# Fitting a nanobody to an acidic helix and strand

How do you grip a surface where carboxylates sit beside greasy side chains and exposed backbone? Charged groups are costly to pull out of water, nonpolar ones favor a close cover, and backbone needs precisely placed hydrogen bonds. This site, on a DUF2262 domain-containing protein from *Apibacter adventoris*, poses all three problems.

Target sequence: MNHMEFINNFQIKNNQLIGVMTIPNLYDSVEFSFNIEKKAADISDFKELINKSKDFIIQLDKNKISKITTFVSEEITDAAYEGIDYEYSKQDIYKLKNDLKIKRINFYNEDMIIFFESNKIFTEMKISCQMDYEFNIEDITVG

Starting nanobody: QVQLVESGGGLVQPGRSLRLSCAASGYEGIIIRMAWYRQAPGKQRELVASIFSRGRTKYADSVKGRFTISRDNGKNTVYLQMNSLKPEDTAVYYCNVKSGEYWGQGTQVTVSS

Predicted structure:
């Protein structure tokens, strides 16, 4: 079985490989799932998706994370203050950006969903970002 | 209960225009992205256009330059201005506020002579 060096504590359930991974130089522990379209017999059934995701993770450096969290924070802050008597500022965006931490990544064949936690600002809402393997953001969900 | 109410569909001649609208209500979260999809008979539903809360847009290649997406964030309402309509644009158009989850009932657009 070919194991990626950053995959730990994994288990296979139906169409999913679930575990904890490291994003080098940024995060020591991130929950993950690899999701395929058929029921898996063992880890080898995830080999192609693991390899594709490894290529994505290698490219996911500090600059890429900053660009993602900036975009996510800008969109959420703008939407959150819409229709109330408060003009948000760049400081509101910066506060949210600094509060976002990657908690989980669910990998699929064509894209992934990155889940963020926001322990100070959006403590009761789930924040996620749908992204393709070319680093294009396709959706942002708060709810 | 999330509700998406679409309007503005109809039967028009090629080259004419239609404007679709969709108002979203009842979503217990923050609406960041709103989108229009369409589905022609026998085809898969496809993205037509999407717009983020700050106005960043994305269009299908087949509609670029002819269709314009816009939104009123205060009303959680998204619009699709459809100019220079072609028979190939005939489809049911669906409003969407969370990818893969909340959809309107759809509004029929038919372009024929």
């Amino acid at each position: 079985m070919n194991h990626m060096e950053f995959i730990n504590n994994f288990q296979i359930k139906n169409n999913q490989l679930i575990g904890v991974m490291t994003i080098p130089n940024l995060y020591d522990s991130v929950e993950f799932s690899f999701n395929i379209e058929k029921k898996a017999a063992d880890i080898s059934d995830f080999k192609e998706l693991i390899n594709k995701s490894k290529d994505f993770i290698i490219q996911l450096d500090k600059n890429k994370i900053s660009k993602i969290t900036t975009f996510v924070s800008e969109e959420i802050t703008d939407a959150a203050y819409e229709g109330i008597d408060y003009e948000y500022s760049k400081q509101d965006i910066y506060k949210l950006k600094n509060d976002l931490k990657i908690k989980r990544i669910n990998f699929y064949n064509e894209d992934m969903i990155i889940f963020f936690e926001s322990n100070k600002i959006f403590t009761e809402m789930k924040i996620s970002c749908q992204m393709d393997y070319e680093f294009n953001i396709e959706d942002i969900t708060v709810g | 209960q999330v509700q998406l109410v679409e309007s503005g569909g109809g039967l028009v001649q090629p080259g004419r225009s239609l404007r679709l609208s969709c108002a979203a209500s009842g979503y217990e979260g923050i609406i960041i992205r709103m989108a229009w999809y369409r589905q022609a008979p026998g085809k898969q539903r496809e993205l037509v256009a999407s717009i983020f809360s700050r106005g960043r847009t994305k269009y299908a290649d087949s509609v670029k330059g002819r269709f314009t997406i816009s939104r009123d964030n205060g009303k959680n309402t998204v619009y699709l201005q459809m100019n220079s309509l072609k028979p190939e644009d005939t489809a049911v158009y669906y409003c969407n506020v969370k990818s893969g989850e909340y959809w309107g009932q759809g509004t029929q657009v038919t372009v024929s002579s």

Every structure and outcome here reflects a prediction of the interface, with nothing measured in a lab. Each mutant is compared with its parent, the best design so far. Numbering runs sequentially along each chain, without an antibody scheme.

## 1. What does Y27H do in CDR1?

The binder's Y27 hydrogen-bonds to the backbone of target V142. With histidine, the mutant ranks lower. H27 finds no lasting partner, and binder I30 and K98 lose a backbone bond to target V142 and contact with target T141, respectively. The shorter ring probably cannot match tyrosine's reach.

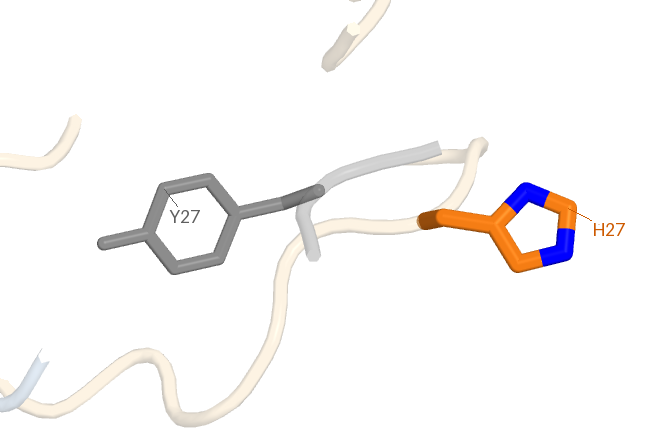
Y27H, with the old binder laid onto the new pose, the old side chain gray and the new orange; target residues, blue in other close-ups, are too distant to draw. The close-ups each come from a single predicted structure, whose polar contacts are dashed; some don't hold up in repeat predictions, and the text doesn't count them.

## 2. How does R33L fare beside the acidic strand?

R33, also in CDR1, bonds to the backbone of target E138 and rests against D139. Leucine is predicted to impair binding. It still touches D139, and binder S99 gains a bond to that residue, but the E138 bond disappears. A hydrocarbon likely suits this polar spot poorly.

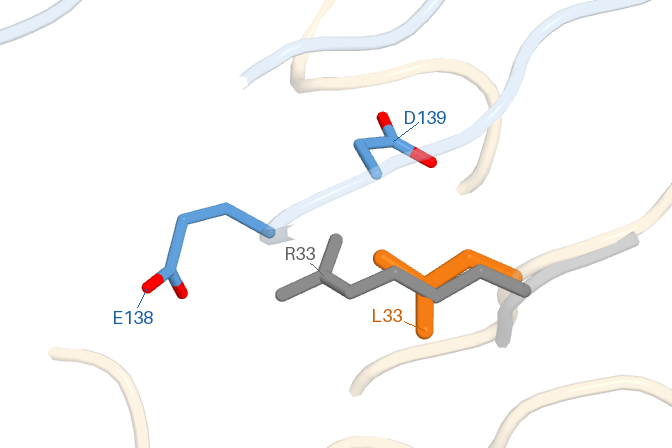
R33L with target E138 and D139.

## 3. What comes of adding a hydroxyl with F52Y?

In CDR2, F52 nestles against target F71, E75, D139 and I140, spanning helix and strand. Tyrosine comes out far behind in the prediction. The mutant cannot be placed reliably, so a crowded or unpaired hydroxyl is only a guess at the cause.

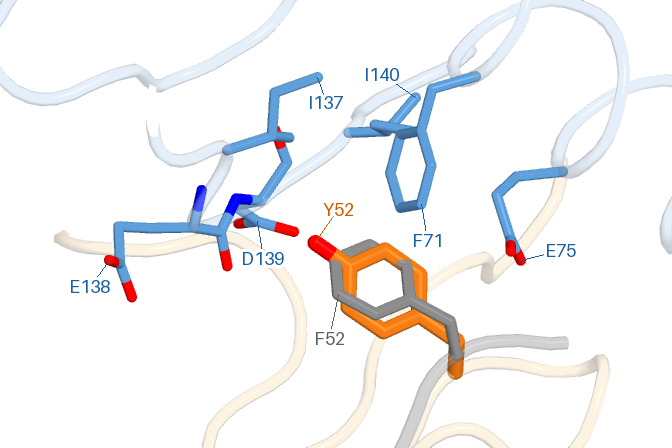
F52Y with target F71, E75 and I137 through I140.

## 4. What happens when S99K adds a charge?

CDR3's S99 hydrogen-bonds to target Q130 and lies against D139, bonding to it through the binder's backbone. Lysine is expected to enhance affinity, and this mutant becomes the parent.

K99 keeps the backbone bond, leans on Q130 and D139, and forms a salt bridge with target E138. Its long, positive side chain plausibly repays the loss of the Q130 bond and of one between binder G74 and target E82.

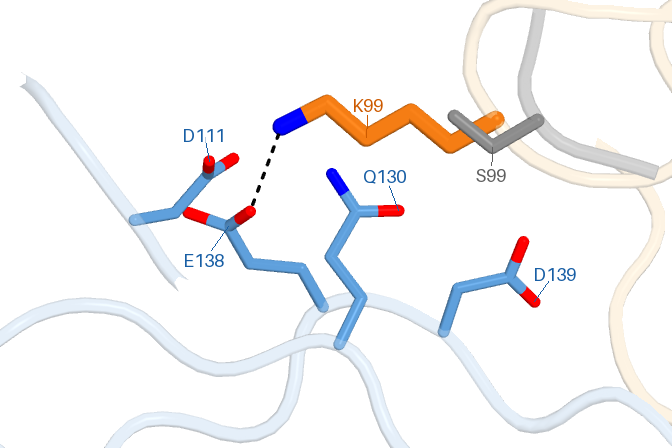
S99K with target D111, Q130, E138 and D139.

## 5. How does Y27V compare?

Valine replaces the binder tyrosine that bonds to target V142's backbone. The prediction puts this mutant behind. V27 makes no consistent contact, presumably because it is short and has no side-chain hydrogen-bond donor.

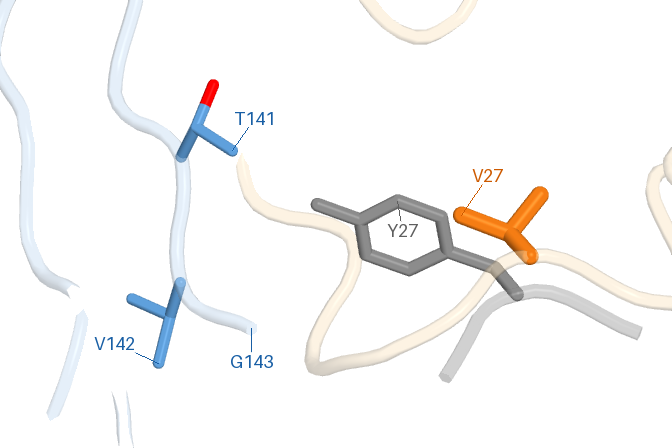
Y27V with target T141, V142 and G143.

## 6. What does the larger ring of F52W change?

In this parent, F52 touches target F71, E75, I137, D139 and I140. Tryptophan ranks lower. It trades I137 for E138, and binder S53 loses its hydrogen bonds to target E75, although binder R54 gains a salt bridge there. The extra bulk may nudge CDR2 out of position.

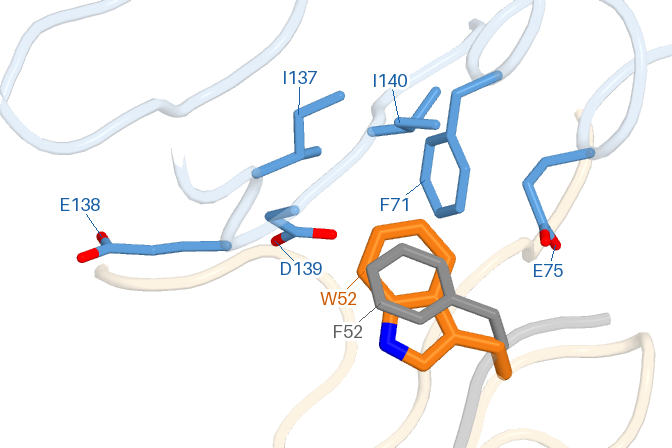
F52W with target F71, E75 and I137 through I140.

## 7. Where does R33T land?

Small, polar threonine replaces the binder arginine that meets target D139 and the backbone of E138. The replacement is expected to reduce affinity.

T33 bonds to target D139 and the backbone of I140, and binder K99 gains a salt bridge to target D111. However, the E138 backbone bond goes, as does binder S53's contact with target A79. The new bonds apparently cannot stand in for arginine's reach and charge.

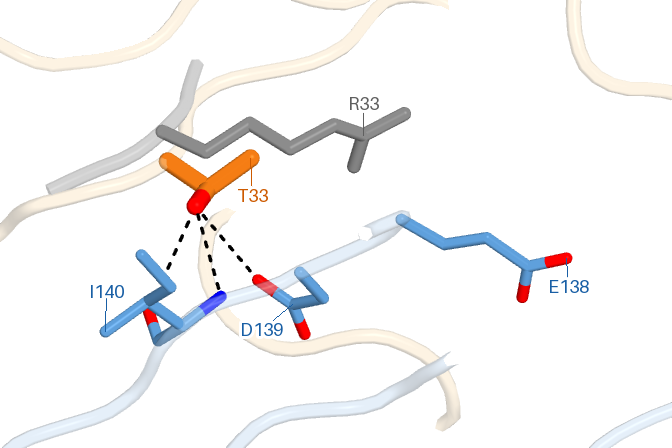
R33T with target E138, D139 and I140.

## 8. What about an amide, with Y27Q?

Binder Y27 bonds to target V142's backbone, and glutamine can also donate hydrogen bonds. This mutant comes out behind in the prediction. Q27 never settles against the target, suggesting that tyrosine's rigid length matters along with its polarity.

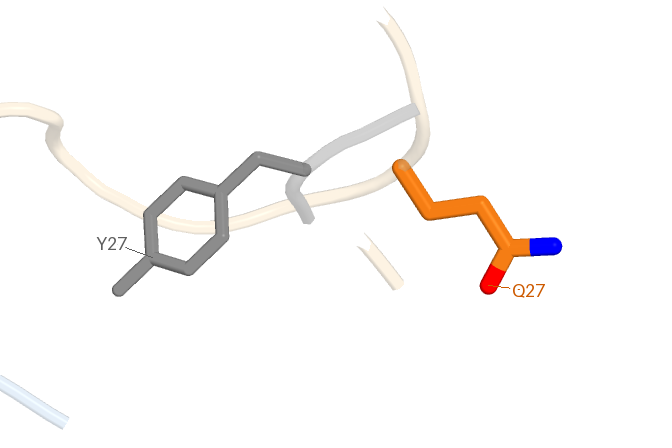
Y27Q, with the old binder laid onto the new pose and no target residue near enough to draw.

## 9. How does the interface respond to I30T?

CDR1's I30 sits among target A79, A80, F122 and V142, and pairs backbone to backbone with V142. Threonine ranks far lower. No trustworthy arrangement emerges, but a smaller, polar side chain would plausibly cover this greasy patch poorly.

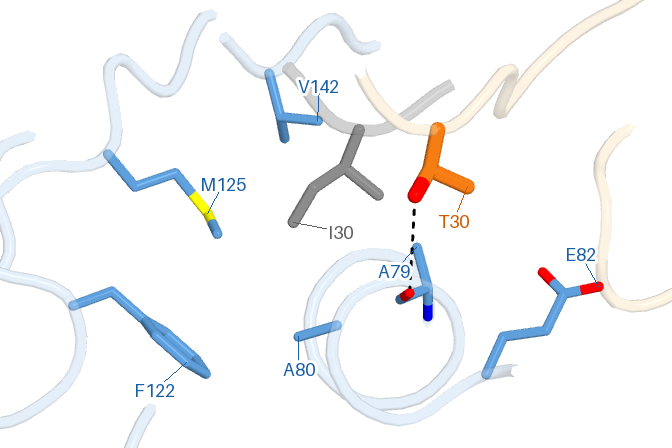
I30T with target A79, A80, E82, F122, M125 and V142.

## 10. What follows when R54V removes a charge?

CDR2's R54 lies along target E74, E75 and D78, with its backbone bonded to E75. Valine is predicted to improve binding and joins K99 in the parent.

V54 keeps those contacts, while binder Y27 loses its bond to target V142, so the contacts do not explain the gain. Arginine has no salt bridge in the outgoing parent, and a compact side chain may simply cost less to hold still.

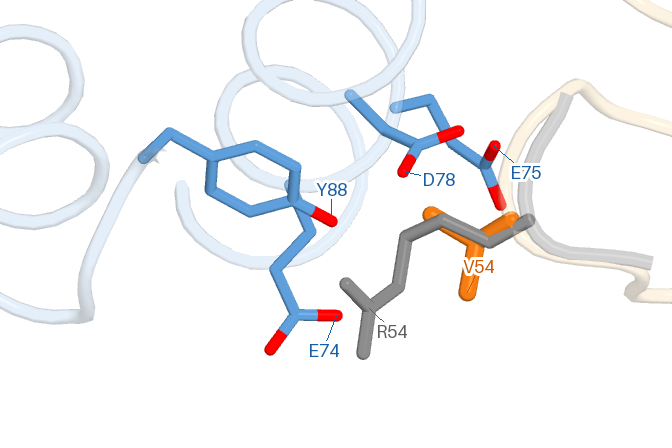
R54V with target E74, E75, D78 and Y88.

## 11. How does F52L fare between helix and strand?

Leucine keeps the greasiness of binder F52, whose ring contacts target F71, E75, I137, D139 and I140. Predicted binding suffers sharply, and the model finds no dependable placement. Together with tyrosine and tryptophan, this suggests a preference for a flat, nonpolar ring of phenylalanine's size.

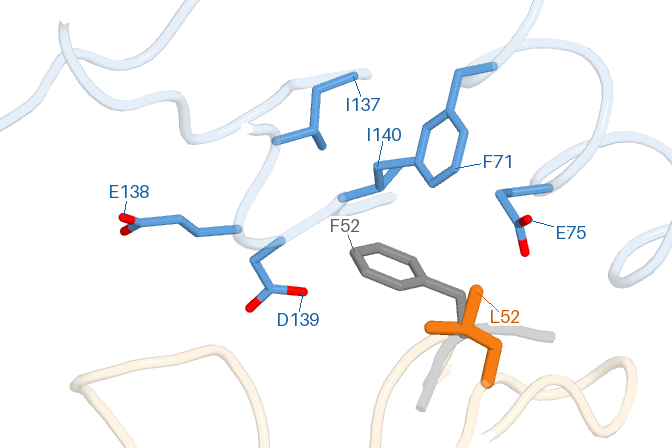
F52L with target F71, E75 and I137 through I140.

## 12. What does R33L do in the present parent?

With K99 and V54 in place, binder R33 still meets target D139 and E138's backbone. This time leucine ranks far lower. L33 again touches only D139, so the missing bond and charge remain likely causes. The contacts leave the larger penalty unexplained.

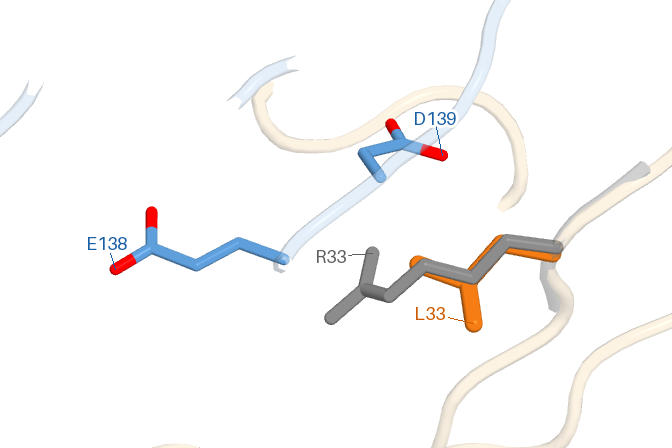
R33L with target E138 and D139.

## 13. What is the effect of trimming a carbon with I32V?

CDR1's I32 touches target E75, I76, I140 and V142. Valine comes out ahead in the prediction and is carried forward. V32 retains only E75 and I140, while binder I30 regains contact with target F122. A smaller residue may let its neighbor settle into the nonpolar patch.

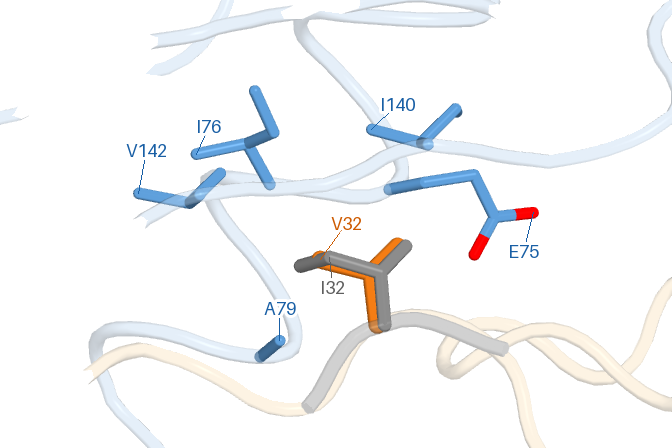
I32V with target E75, I76, A79, I140 and V142.

## 14. What happens when R33D reverses a charge?

Binder R33 now rests on target E138 and D139 and keeps its bond to E138's backbone. Aspartate is expected to reduce affinity greatly. The mutant's position is uncertain, though repulsion from these target carboxylates is a reasonable inference.

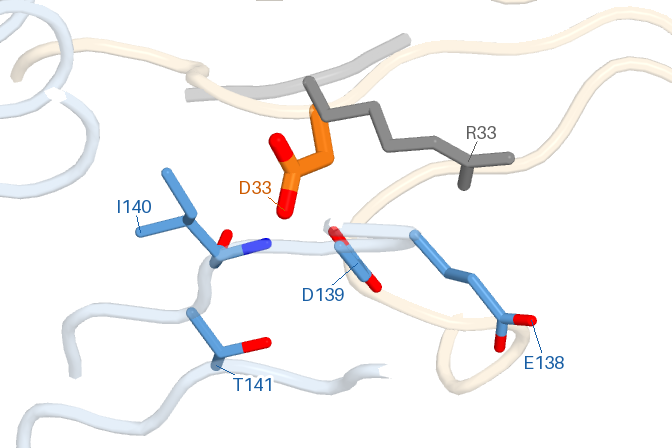
R33D, laid onto the earlier design's pose, with target E138 through T141.

## 15. What does stiffening CDR2 with G55P do?

Binder G55 only grazes target E75. Proline leaves the ranking essentially unchanged, so the parent stays. P55 is just as peripheral, and although binder R56 gains contact with E75, position 55 seems to contribute little directly.

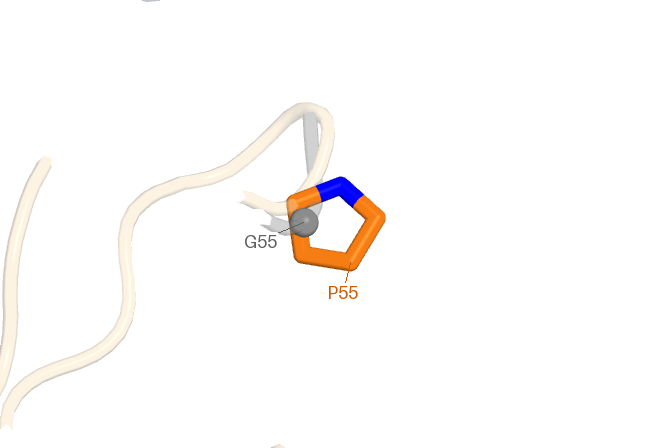
G55P, with no target residue near enough to draw.

## What this target wants

The best design combines I32V, R54V and S99K. It ranks far higher than the start, and its interface is predicted with confidence.

Final sequence: QVQLVESGGGLVQPGRSLRLSCAASGYEGIIVRMAWYRQAPGKQRELVASIFSVGRTKYADSVKGRFTISRDNGKNTVYLQMNSLKPEDTAVYYCNVKKGEYWGQGTQVTVSS

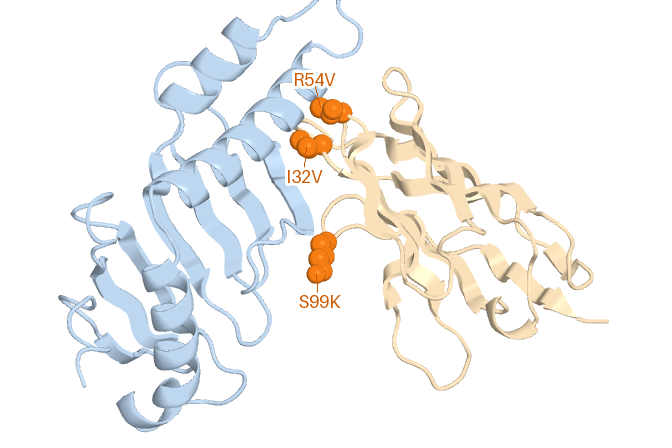
The final complex, with the target pale blue, the binder pale orange and side chains that differ from the start as orange spheres.

The predictions favor two nonpolar anchors on the binder: isoleucine at 30, over the target patch around F122 and V142, and phenylalanine at 52, between helix and strand. Tyrosine is preferred at 27, where the final model again shows its bond to target V142.

Positive charge is favored beside target E138 and D139, supplied by binder R33 and K99. Acidic neighbors do not always call for it, however. Compact valine is preferred at 54, as it is at 32, while binder R56 forms salt bridges with target E74 and E75 in the final model.

The predictions argue against shortening Y27, making I30 polar, removing or reversing R33's charge, or altering F52's ring, even by a single hydroxyl.